# Fitting a minibinder to a sortase-like acyltransferase

A glutamine on a target helix lay at the centre of the site, where the starting binder met it with both polar and hydrophobic side chains. The target was a sortase-like acyltransferase from the Rhizobium/Agrobacterium group, and the binder was a helical protein of 90 residues. Nothing was measured: all structures and effects on binding are a model's predictions.

Target: MTQAKWQIREVSVAEMDAFRQIRLEALRCEPQAFASIYGDWLKLPDAEWEARMNIPIFVAFVQDQPVALMALKRLEPPKMMHRATLMMAYVNKSFRGSGLAGELLDAVIHHAQSKRIAQIELGVRADRKQAIRFYKNAGFAEIGKIPQGHEDAGGAFDEILMARRLLLISTVGSSSVFVVCKAQTGGACQTRPIAKK

Starting binder: GDDDLEEFLKLAEKNPDSPEDMERMFRLAKRILRNMRRRLRRLRREADDGDDDAKDDERELRIEYRDLKNMFEIYFEEKGFEDLAAGLEE

Here is the predicted structure of the unmutated complex.
Amino acid sequence: MTQAKWQIREVSVAEMDAFRQIRLEALRCEPQAFASIYGDWLKLPDAEWEARMNIPIFVAFVQDQPVALMALKRLEPPKMMHRATLMMAYVNKSFRGSGLAGELLDAVIHHAQSKRIAQIELGVRADRKQAIRFYKNAGFAEIGKIPQGHEDAGGAFDEILMARRLLLISTVGSSSVFVVCKAQTGGACQTRPIAKK
Amino acid sequence: GDDDLEEFLKLAEKNPDSPEDMERMFRLAKRILRNMRRRLRRLRREADDGDDDAKDDERELRIEYRDLKNMFEIYFEEKGFEDLAAGLEE
Repeated sequence: MTQAKWQIREVSVAEMDAFRQIRLEALRCEPQAFASIYGDWLKLPDAEWEARMNIPIFVAFVQDQPVALMALKRLEPPKMMHRATLMMAYVNKSFRGSGLAGELLDAVIHHAQSKRIAQIELGVRADRKQAIRFYKNAGFAEIGKIPQGHEDAGGAFDEILMARRLLLISTVGSSSVFVVCKAQTGGACQTRPIAKK
Repeated sequence: GDDDLEEFLKLAEKNPDSPEDMERMFRLAKRILRNMRRRLRRLRREADDGDDDAKDDERELRIEYRDLKNMFEIYFEEKGFEDLAAGLEE
């Protein structure tokens, strides 16, 4: 089997067609994975698609065709701006197990670190064991459960809440201050070195 | 090891701008990442020999490695030294 070469980037409004294409594919092919409904999004005019691109959206491309996406929405209240929600995560079935999902998440994490986001959070249906395993291997930990948090034609399903702390190094004004957080252990953010062993 | 990261952080705290300071910090970052890759290879070998603790340790260190490498890249990018950020790729 020939392994397809992909390129991952944050898409701009000029690339709305690519975002629309992969988002609609996700909602059509994996309707149970999302709170959004394919039919609702299919009918959106361009202005509404553009409005939904006011958050960072990362897309993986193979020969100019979008095959995966993840989006990151920073929380807006000032005391919560160190947190962001991972959303819209989807990888075309042909690229499952190829390493693409991990590379896409790495790009999201790199972007989050550049914006000094200290924690990424997500919700996932409890019955999606492969997705939960993927996030655990990427350093996310389960932090809670919303009973029957996801409801569709197949019934009500529990939602697992997961979170990952990010390592941050930042400079503040004319005095550089490094803030180092242990992403995978859930420890408190501290200003100290972490690269040991 | 620890000395290299501590030195990097002390230098960064002074908010340096000179190419000479950036080159010194770059060499520290490369050495830190190289030592982490060496540690990752050792843990991989131990995990292949059946050490389950090493398997967990490798996963955790790999996450730390990627996060730290990202932060070094971001640091140099924000200082306007994109060539140095790109040079951390090995």

The binder's third helix supplied most of the interface. Its D67, N70, M71 and I74 surrounded that glutamine, target Q113, and M71 also reached L168 and I169 on a target strand. Binder R66, D67 and E78 formed salt bridges with target D106, R164 and R116, respectively. From the first helix, L5 and L9 touched target I194 and F178.

Each mutant was built on, and compared with, the best design so far, called the baseline. Below, positions above 100 always belong to the target, and the rest to the binder.

## L9F and N15A

The binder with L9F and N15A was predicted to underperform the baseline. In helix 1, L9 had rested against target F178, and the larger phenylalanine reached I169 and I194 as well. Loop position 15 made no lasting contact in either form. Elsewhere, E78 gained a hydrogen bond to target T171, but D67 lost its bond to the L167 backbone, which may have outweighed the added hydrophobic contact. Neither swap was kept.

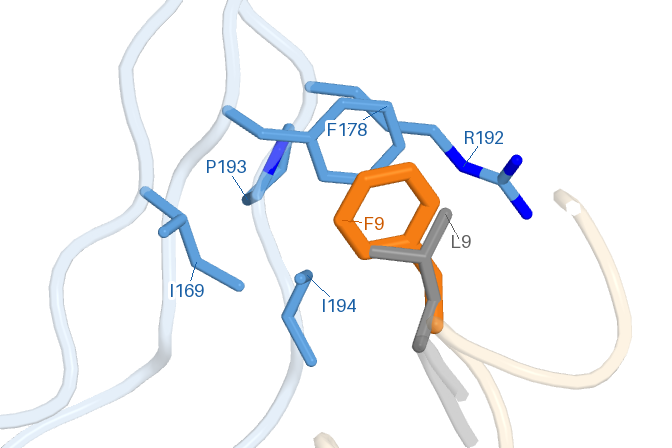
L9F is shown near target I169, F178 and I194, with the old side chain gray, the new one orange and target residues blue. These views use one predicted model apiece and draw its polar contacts as dashes; the text goes by what most predictions agree on, which may be fewer bonds.

## R59N, R66E and E77D

Against the baseline, R59N, R66E and E77D were predicted to leave a poorer binder. Within helix 3, N59 replaced side-chain packing against target N137 with a hydrogen bond to its backbone, and D77 gave up a faint contact with H110. The charge reversal at 66 removed the salt bridge to target D106, a plausible cost. The binder also shifted, and D67 again lost its bond to L167. The baseline stood.

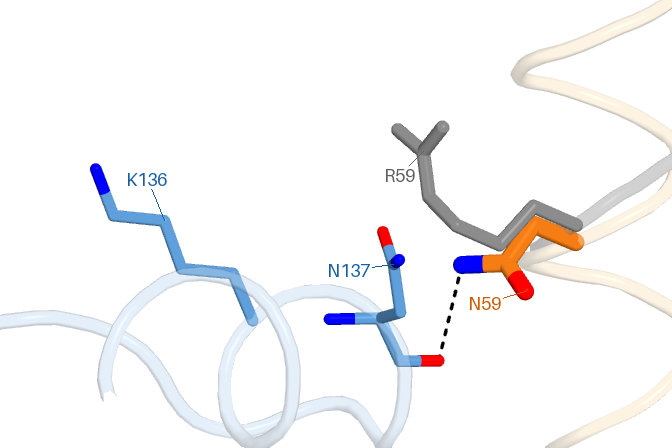
R59N is shown beside target K136 and N137.

## L11I and D67E

L11I and D67E likely made the binder tighter than the baseline. Position 11, in helix 1, stayed clear of the target. E67 preserved the aspartate's salt bridge to target R164 and its hydrogen bonds with Q113 and the L167 backbone, while its packing moved from L167 to Q113 and L166. An extra methylene probably let the same charge fit more comfortably, although the swap was not tested alone. R66 stopped packing against target D106. Both swaps entered the baseline.

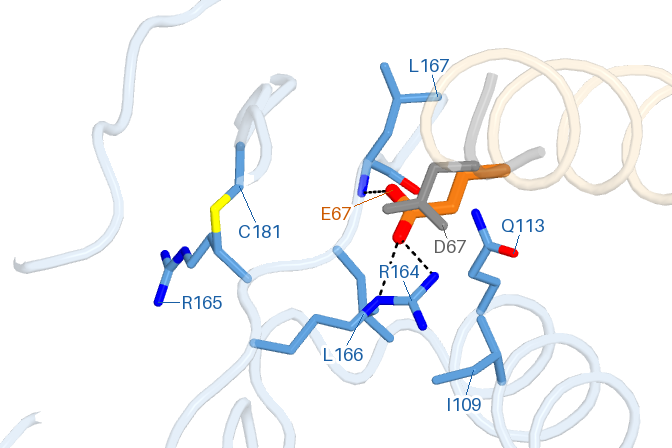
D67E is shown among target Q113, R164, L166 and L167.

## N70K and E73Y

The predictions made N70K with E73Y a heavy loser for binding. N70 had lain against target H110 and hydrogen-bonded to Q113, whereas E73 only grazed H110. The mutant could not be placed reliably, so its contacts were unknown. A long, charged lysine may have been a poor substitute for a compact amide so close to the target helix. The pair was discarded.

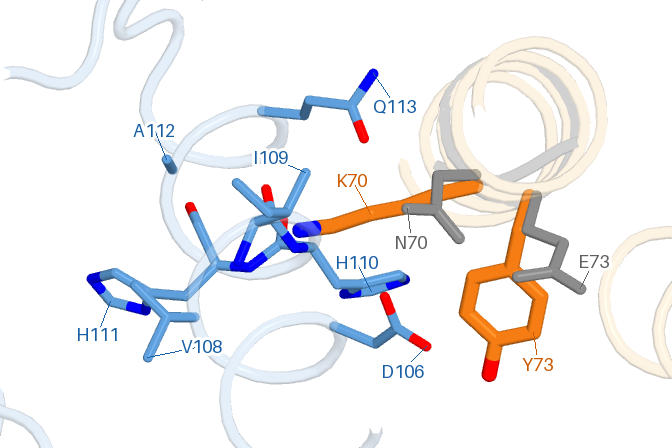
N70K and E73Y are shown near target H110 and Q113, with the mutant laid onto the earlier design's pose.

## M71A and I74M

Predicted affinity following M71A and I74M turned out much lower. M71 had spanned target Q113, L167, L168 and I169, but alanine reached only L167 and I169. M74 retained Q113 and S114 and lost H110. The binder moved, picking up peripheral contacts while E67 lost its packing against Q113 and L166. A thinner hydrophobic centre was a reasonable explanation, and neither swap was retained.

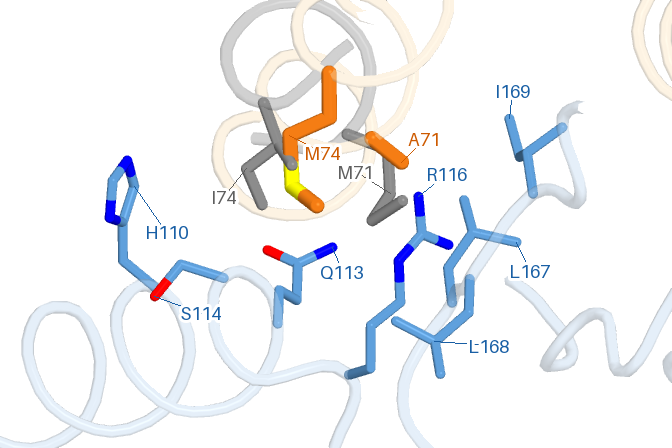
M71A and I74M are shown against target H110, Q113, S114 and L167 to I169.

## I63N and Y75A

The binder with I63N and Y75A was expected to fall far short of the baseline. N63 still touched target A138 and added a hydrogen bond to the N137 backbone. Farther along helix 3, alanine lost the tyrosine's contact with target T171 and merely brushed I169. As the binder shifted, E67 and M71 both stopped packing against Q113. The new hydrogen bond apparently could not repay these losses, and the mutant was dropped.

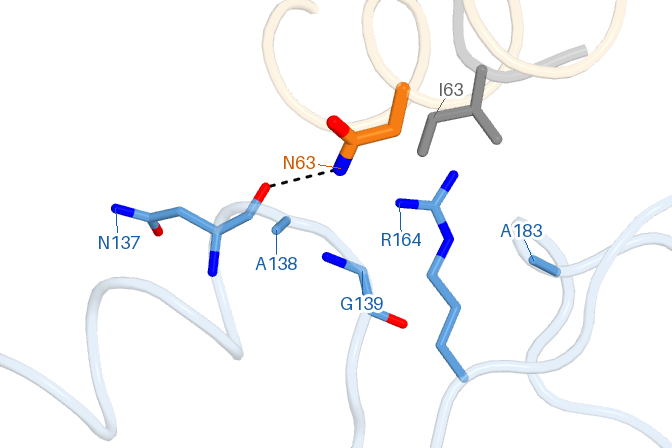
I63N is shown beside target N137, A138 and G139.

## L68V, M71Q and Y75F

Against the baseline, L68V, M71Q and Y75F were predicted to leave a far poorer binder. V68 and F75 kept their predecessors' partners, target L167 and T171. In a shifted pose, Q71 lost Q113 but stayed against L167 to I169 and hydrogen-bonded to the I169 backbone. Burying an amide among hydrophobic residues costs it favorable contact with water, which may have contributed. The baseline was unchanged.

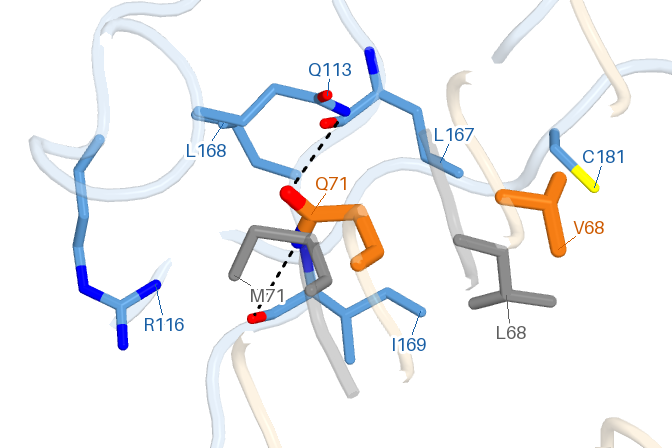
M71Q and L68V are shown near target Q113, L167, L168 and I169.

## M71Y, E73R and I74L

M71Y, E73R and I74L likely made the binder much looser. No dependable binding geometry emerged. M71 and I74 had covered the adjoining target helix and strand, while E73 sat at the edge of H110. A rigid tyrosine ring might have crowded this junction, but the three effects could not be separated. None was carried forward.

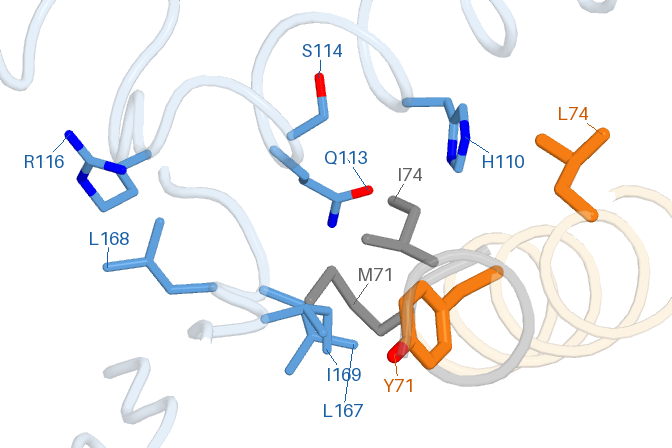
M71Y and I74L are shown with target H110, Q113, S114 and L167 to I169.

## E6K and F72H

E6K with F72H was a large predicted loss for binding, and the model found no convincing placement. E6, in helix 1, had made no persistent target contact, whereas F72, in helix 3, had leaned on target I169. The more polar histidine may have weakened that contact or the binder's own packing. Both swaps were set aside.

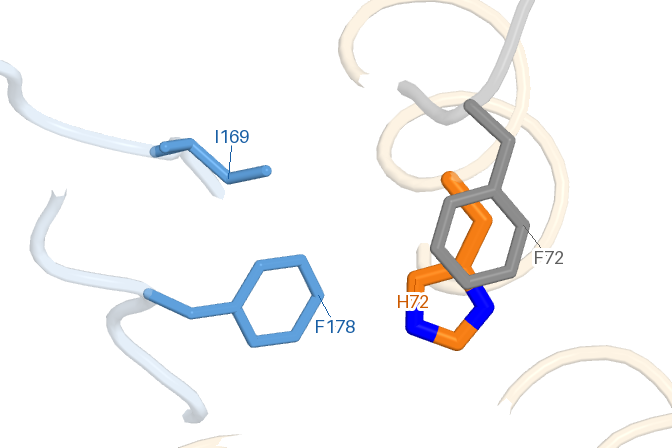
F72H is shown near target I169 and F178.

## E6W and Y75W

Computed affinity following E6W and Y75W turned out far lower. Despite their size, both tryptophans only skimmed the target, W6 at A195 and W75 at T171, where tyrosine had made firmer contact. The binder shifted, with M71 exchanging target Q113 for F178 and N70 settling against Q113. The bulky rings seemed to disturb the fit while burying little surface, and they were not kept.

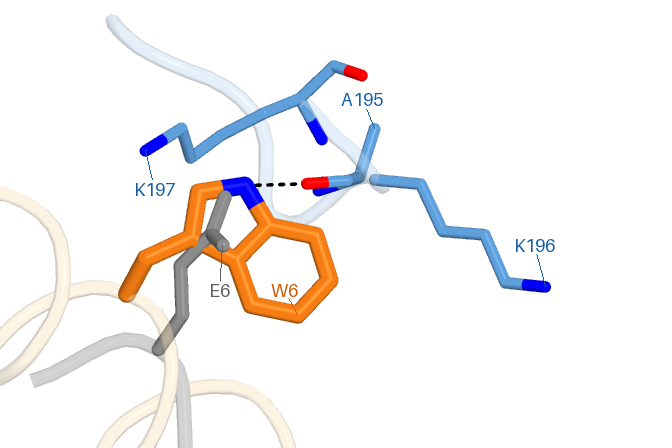
E6W is shown near target A195, K196 and K197.

## E13Q, R59Y and I74F

The binder with E13Q, R59Y and I74F was predicted to underperform the baseline badly, and its position on the target was uncertain. E13 had only brushed target A195 and K196, but R59 had lain against N137, and I74 against H110, Q113 and S114. Aromatic rings may have fitted those two helix 3 sites poorly. The baseline remained.

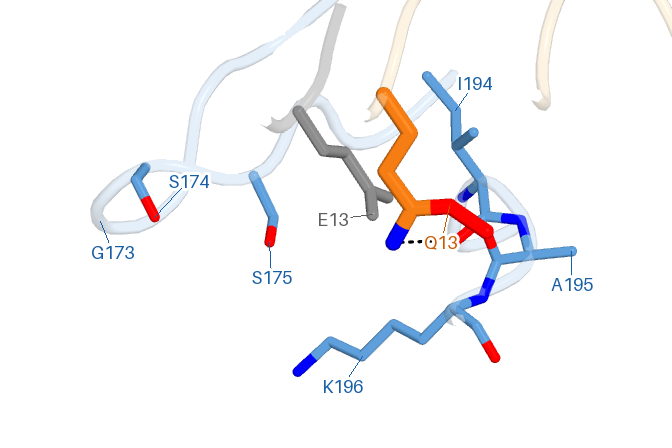
E13Q is shown near target I194, A195 and K196.

## E60D and M71V

Against the baseline, E60D and M71V were predicted to leave a better binder. D60 gave up a marginal contact with target T185. V71 lost Q113 but held L167, L168 and I169. In the adjusted pose, N70 packed against Q113, while I74 left H110 and Y75 left T171. Valine plausibly offered a good compromise, being larger than alanine, smaller than tyrosine and, unlike glutamine, nonpolar. Its share of the gain was not isolated, and both swaps joined the baseline.

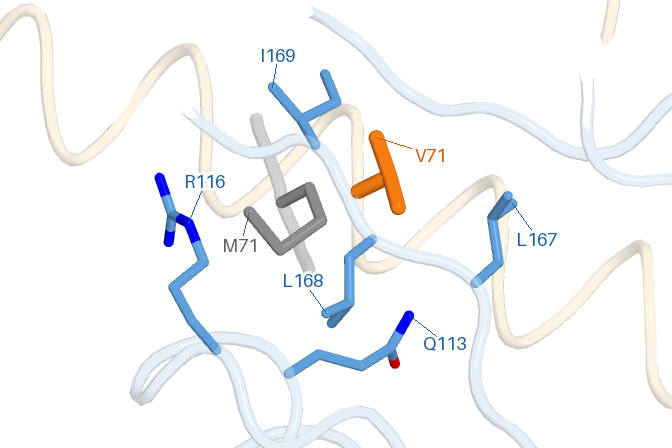
M71V is shown beside target Q113, L167, L168 and I169.

## E67L, L68F and E73D

E67L, L68F and E73D likely made the binder far looser, leaving no trustworthy model of the complex. Leucine could reproduce neither the salt bridge from E67 to target R164 nor its side-chain hydrogen bond to the L167 backbone. That was the most evident chemical cost, though F68 also added bulk beside L167, and D73 shortened a residue at the rim. The mutant was discarded.

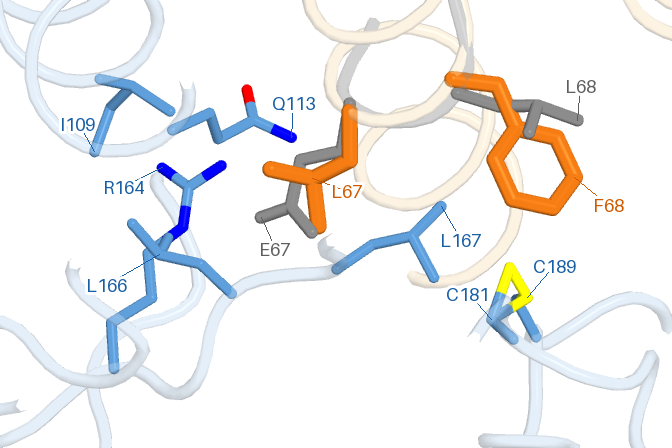
E67L and L68F are shown near target Q113, R164 and L167, with the mutant laid onto the earlier design's pose.

## L9I, D60E and E64I

L9I, D60E and E64I were roughly neutral for predicted binding. I9 left target F178 and I194 and just reached V177. E60 made no lasting contact, and position 64 traded a slight touch on K182 for one on L167. After a shift, F8, E67 and Y75 gained packing while L68 lost it, so the changes may have cancelled. The baseline was retained.

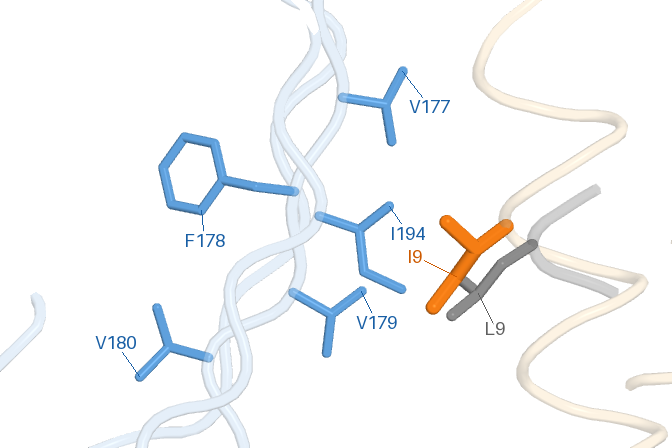
L9I is shown near target V177, F178 and I194.

## F8Y and A12R

Predicted affinity following F8Y and A12R turned out essentially unchanged. In helix 1, Y8 lost a light contact with target I169. Where A12 had touched F178, arginine lay along I169 and hydrogen-bonded to its backbone. The binder shifted, however, separating L9 from F178 and V71 from L168, which perhaps offset the new bond. Neither swap was adopted.

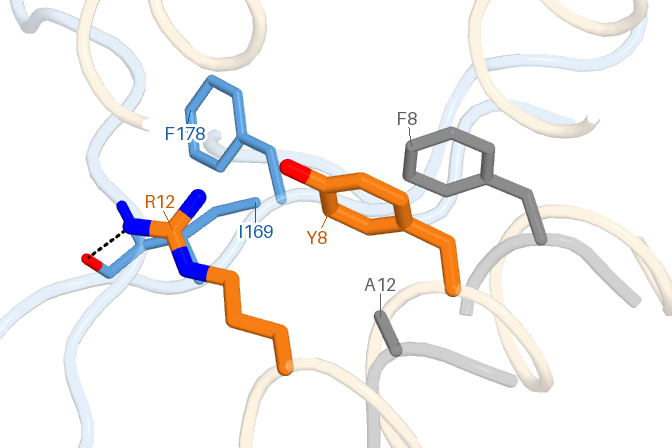
A12R and F8Y are shown near target I169 and F178.

## G1S, A12F and E13A

The binder with G1S, A12F and E13A was predicted to outbind the baseline. Terminal position 1 remained off the interface, and A13 shed the glutamate's faint contacts with target F178 and K197. F12 exchanged F178 for I169 and S170, and the repositioned binder brought E67 against L167. The ring may have covered the strand more favorably than alanine or arginine, though it was never tested alone. All three swaps were carried forward.

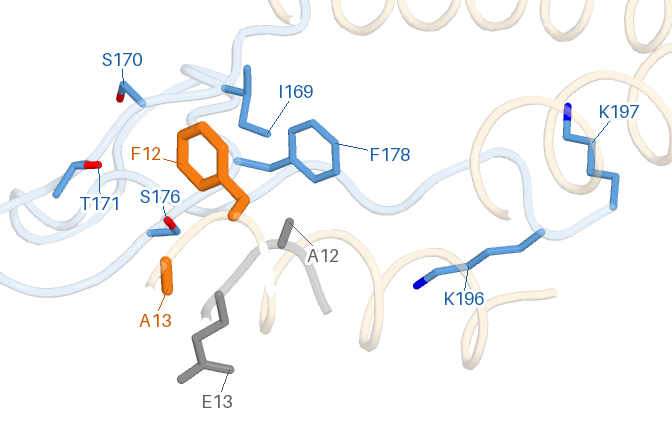
A12F and E13A are shown near target I169, S170, F178 and K197.

## A13V and I63M

Against the baseline, A13V and I63M were predicted to leave a much poorer binder. Unlike alanine, V13 reached target S176, making both packing contact and a backbone hydrogen bond. M63 kept A138 and added G139. These contacts did not explain the decline, although valine's weaker helix propensity might have mattered. The pair was dropped.

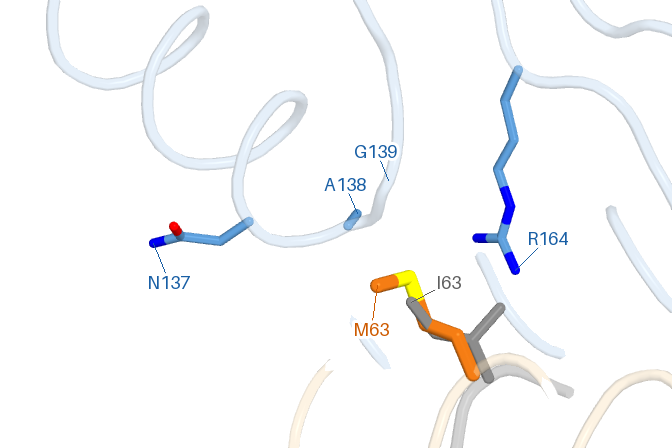
I63M is shown beside target N137, A138 and G139.

## L40V and D49E

L40V and D49E likely made the binder neither tighter nor looser. Both positions lay in helix 2 and had no steady target contact before or after, consistent with conservative changes away from the interface. The baseline was kept.

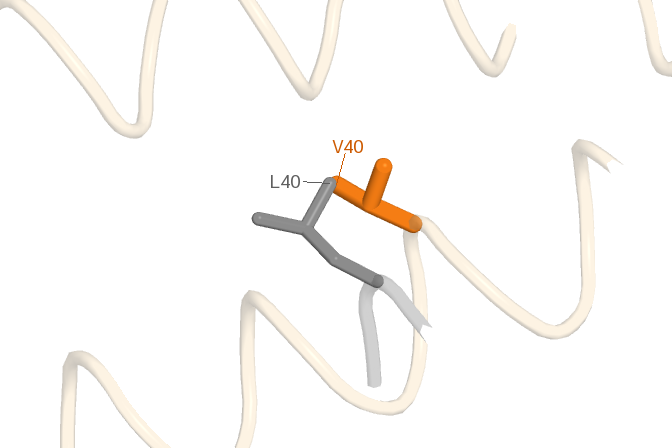
L40V is shown with no target residue close enough to be drawn.

## The resulting design

The best design combined G1S, L11I, A12F, E13A, E60D, D67E and M71V. It had a confidently modelled interface and was predicted to bind far better than the starting protein.

Final binder: SDDDLEEFLKIFAKNPDSPEDMERMFRLAKRILRNMRRRLRRLRREADDGDDDAKDDERDLRIEYRELKNVFEIYFEEKGFEDLAAGLEE

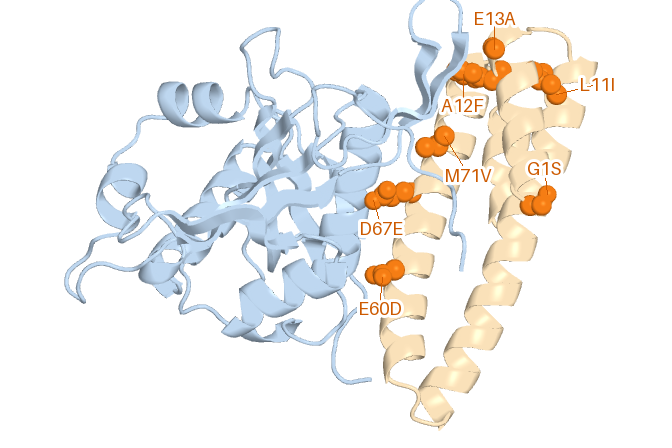
The whole final complex is shown with the target pale blue, the binder pale orange and side chains that differ from the start as orange spheres.

## What this target wants

The predictions favored a helix laid across target Q113 and the L167 to I169 segment. Binder position 67 suited a glutamate, which in the final model bridged target R164 and R192 and hydrogen-bonded to the L167 backbone. N70 supplied a compact amide for Q113. Around them, the preferred side chains were aliphatic: isoleucine at 63, leucine at 68, valine at 71 and isoleucine at 74. From helix 1, phenylalanine at 12 and leucine at 9 helped cover target I169.

Complementary charges lined the edges, with binder E78 meeting target R116 and D57 meeting K197. Binder R39, L61 and E64 also engaged the target's C-terminal tail, although their value in that arrangement was not tested separately.

The predictions disfavored mutants that removed the acid at 67, put a tiny, polar or aromatic residue at 71, or replaced I63, N70, F72, I74 or Y75. Because swaps always came in groups, these were warnings about combinations more than verdicts on single residues. Extra contacts or hydrogen bonds did not reliably help, and the favored designs preserved the polar anchors while adjusting the size and shape of the side chains at the interface.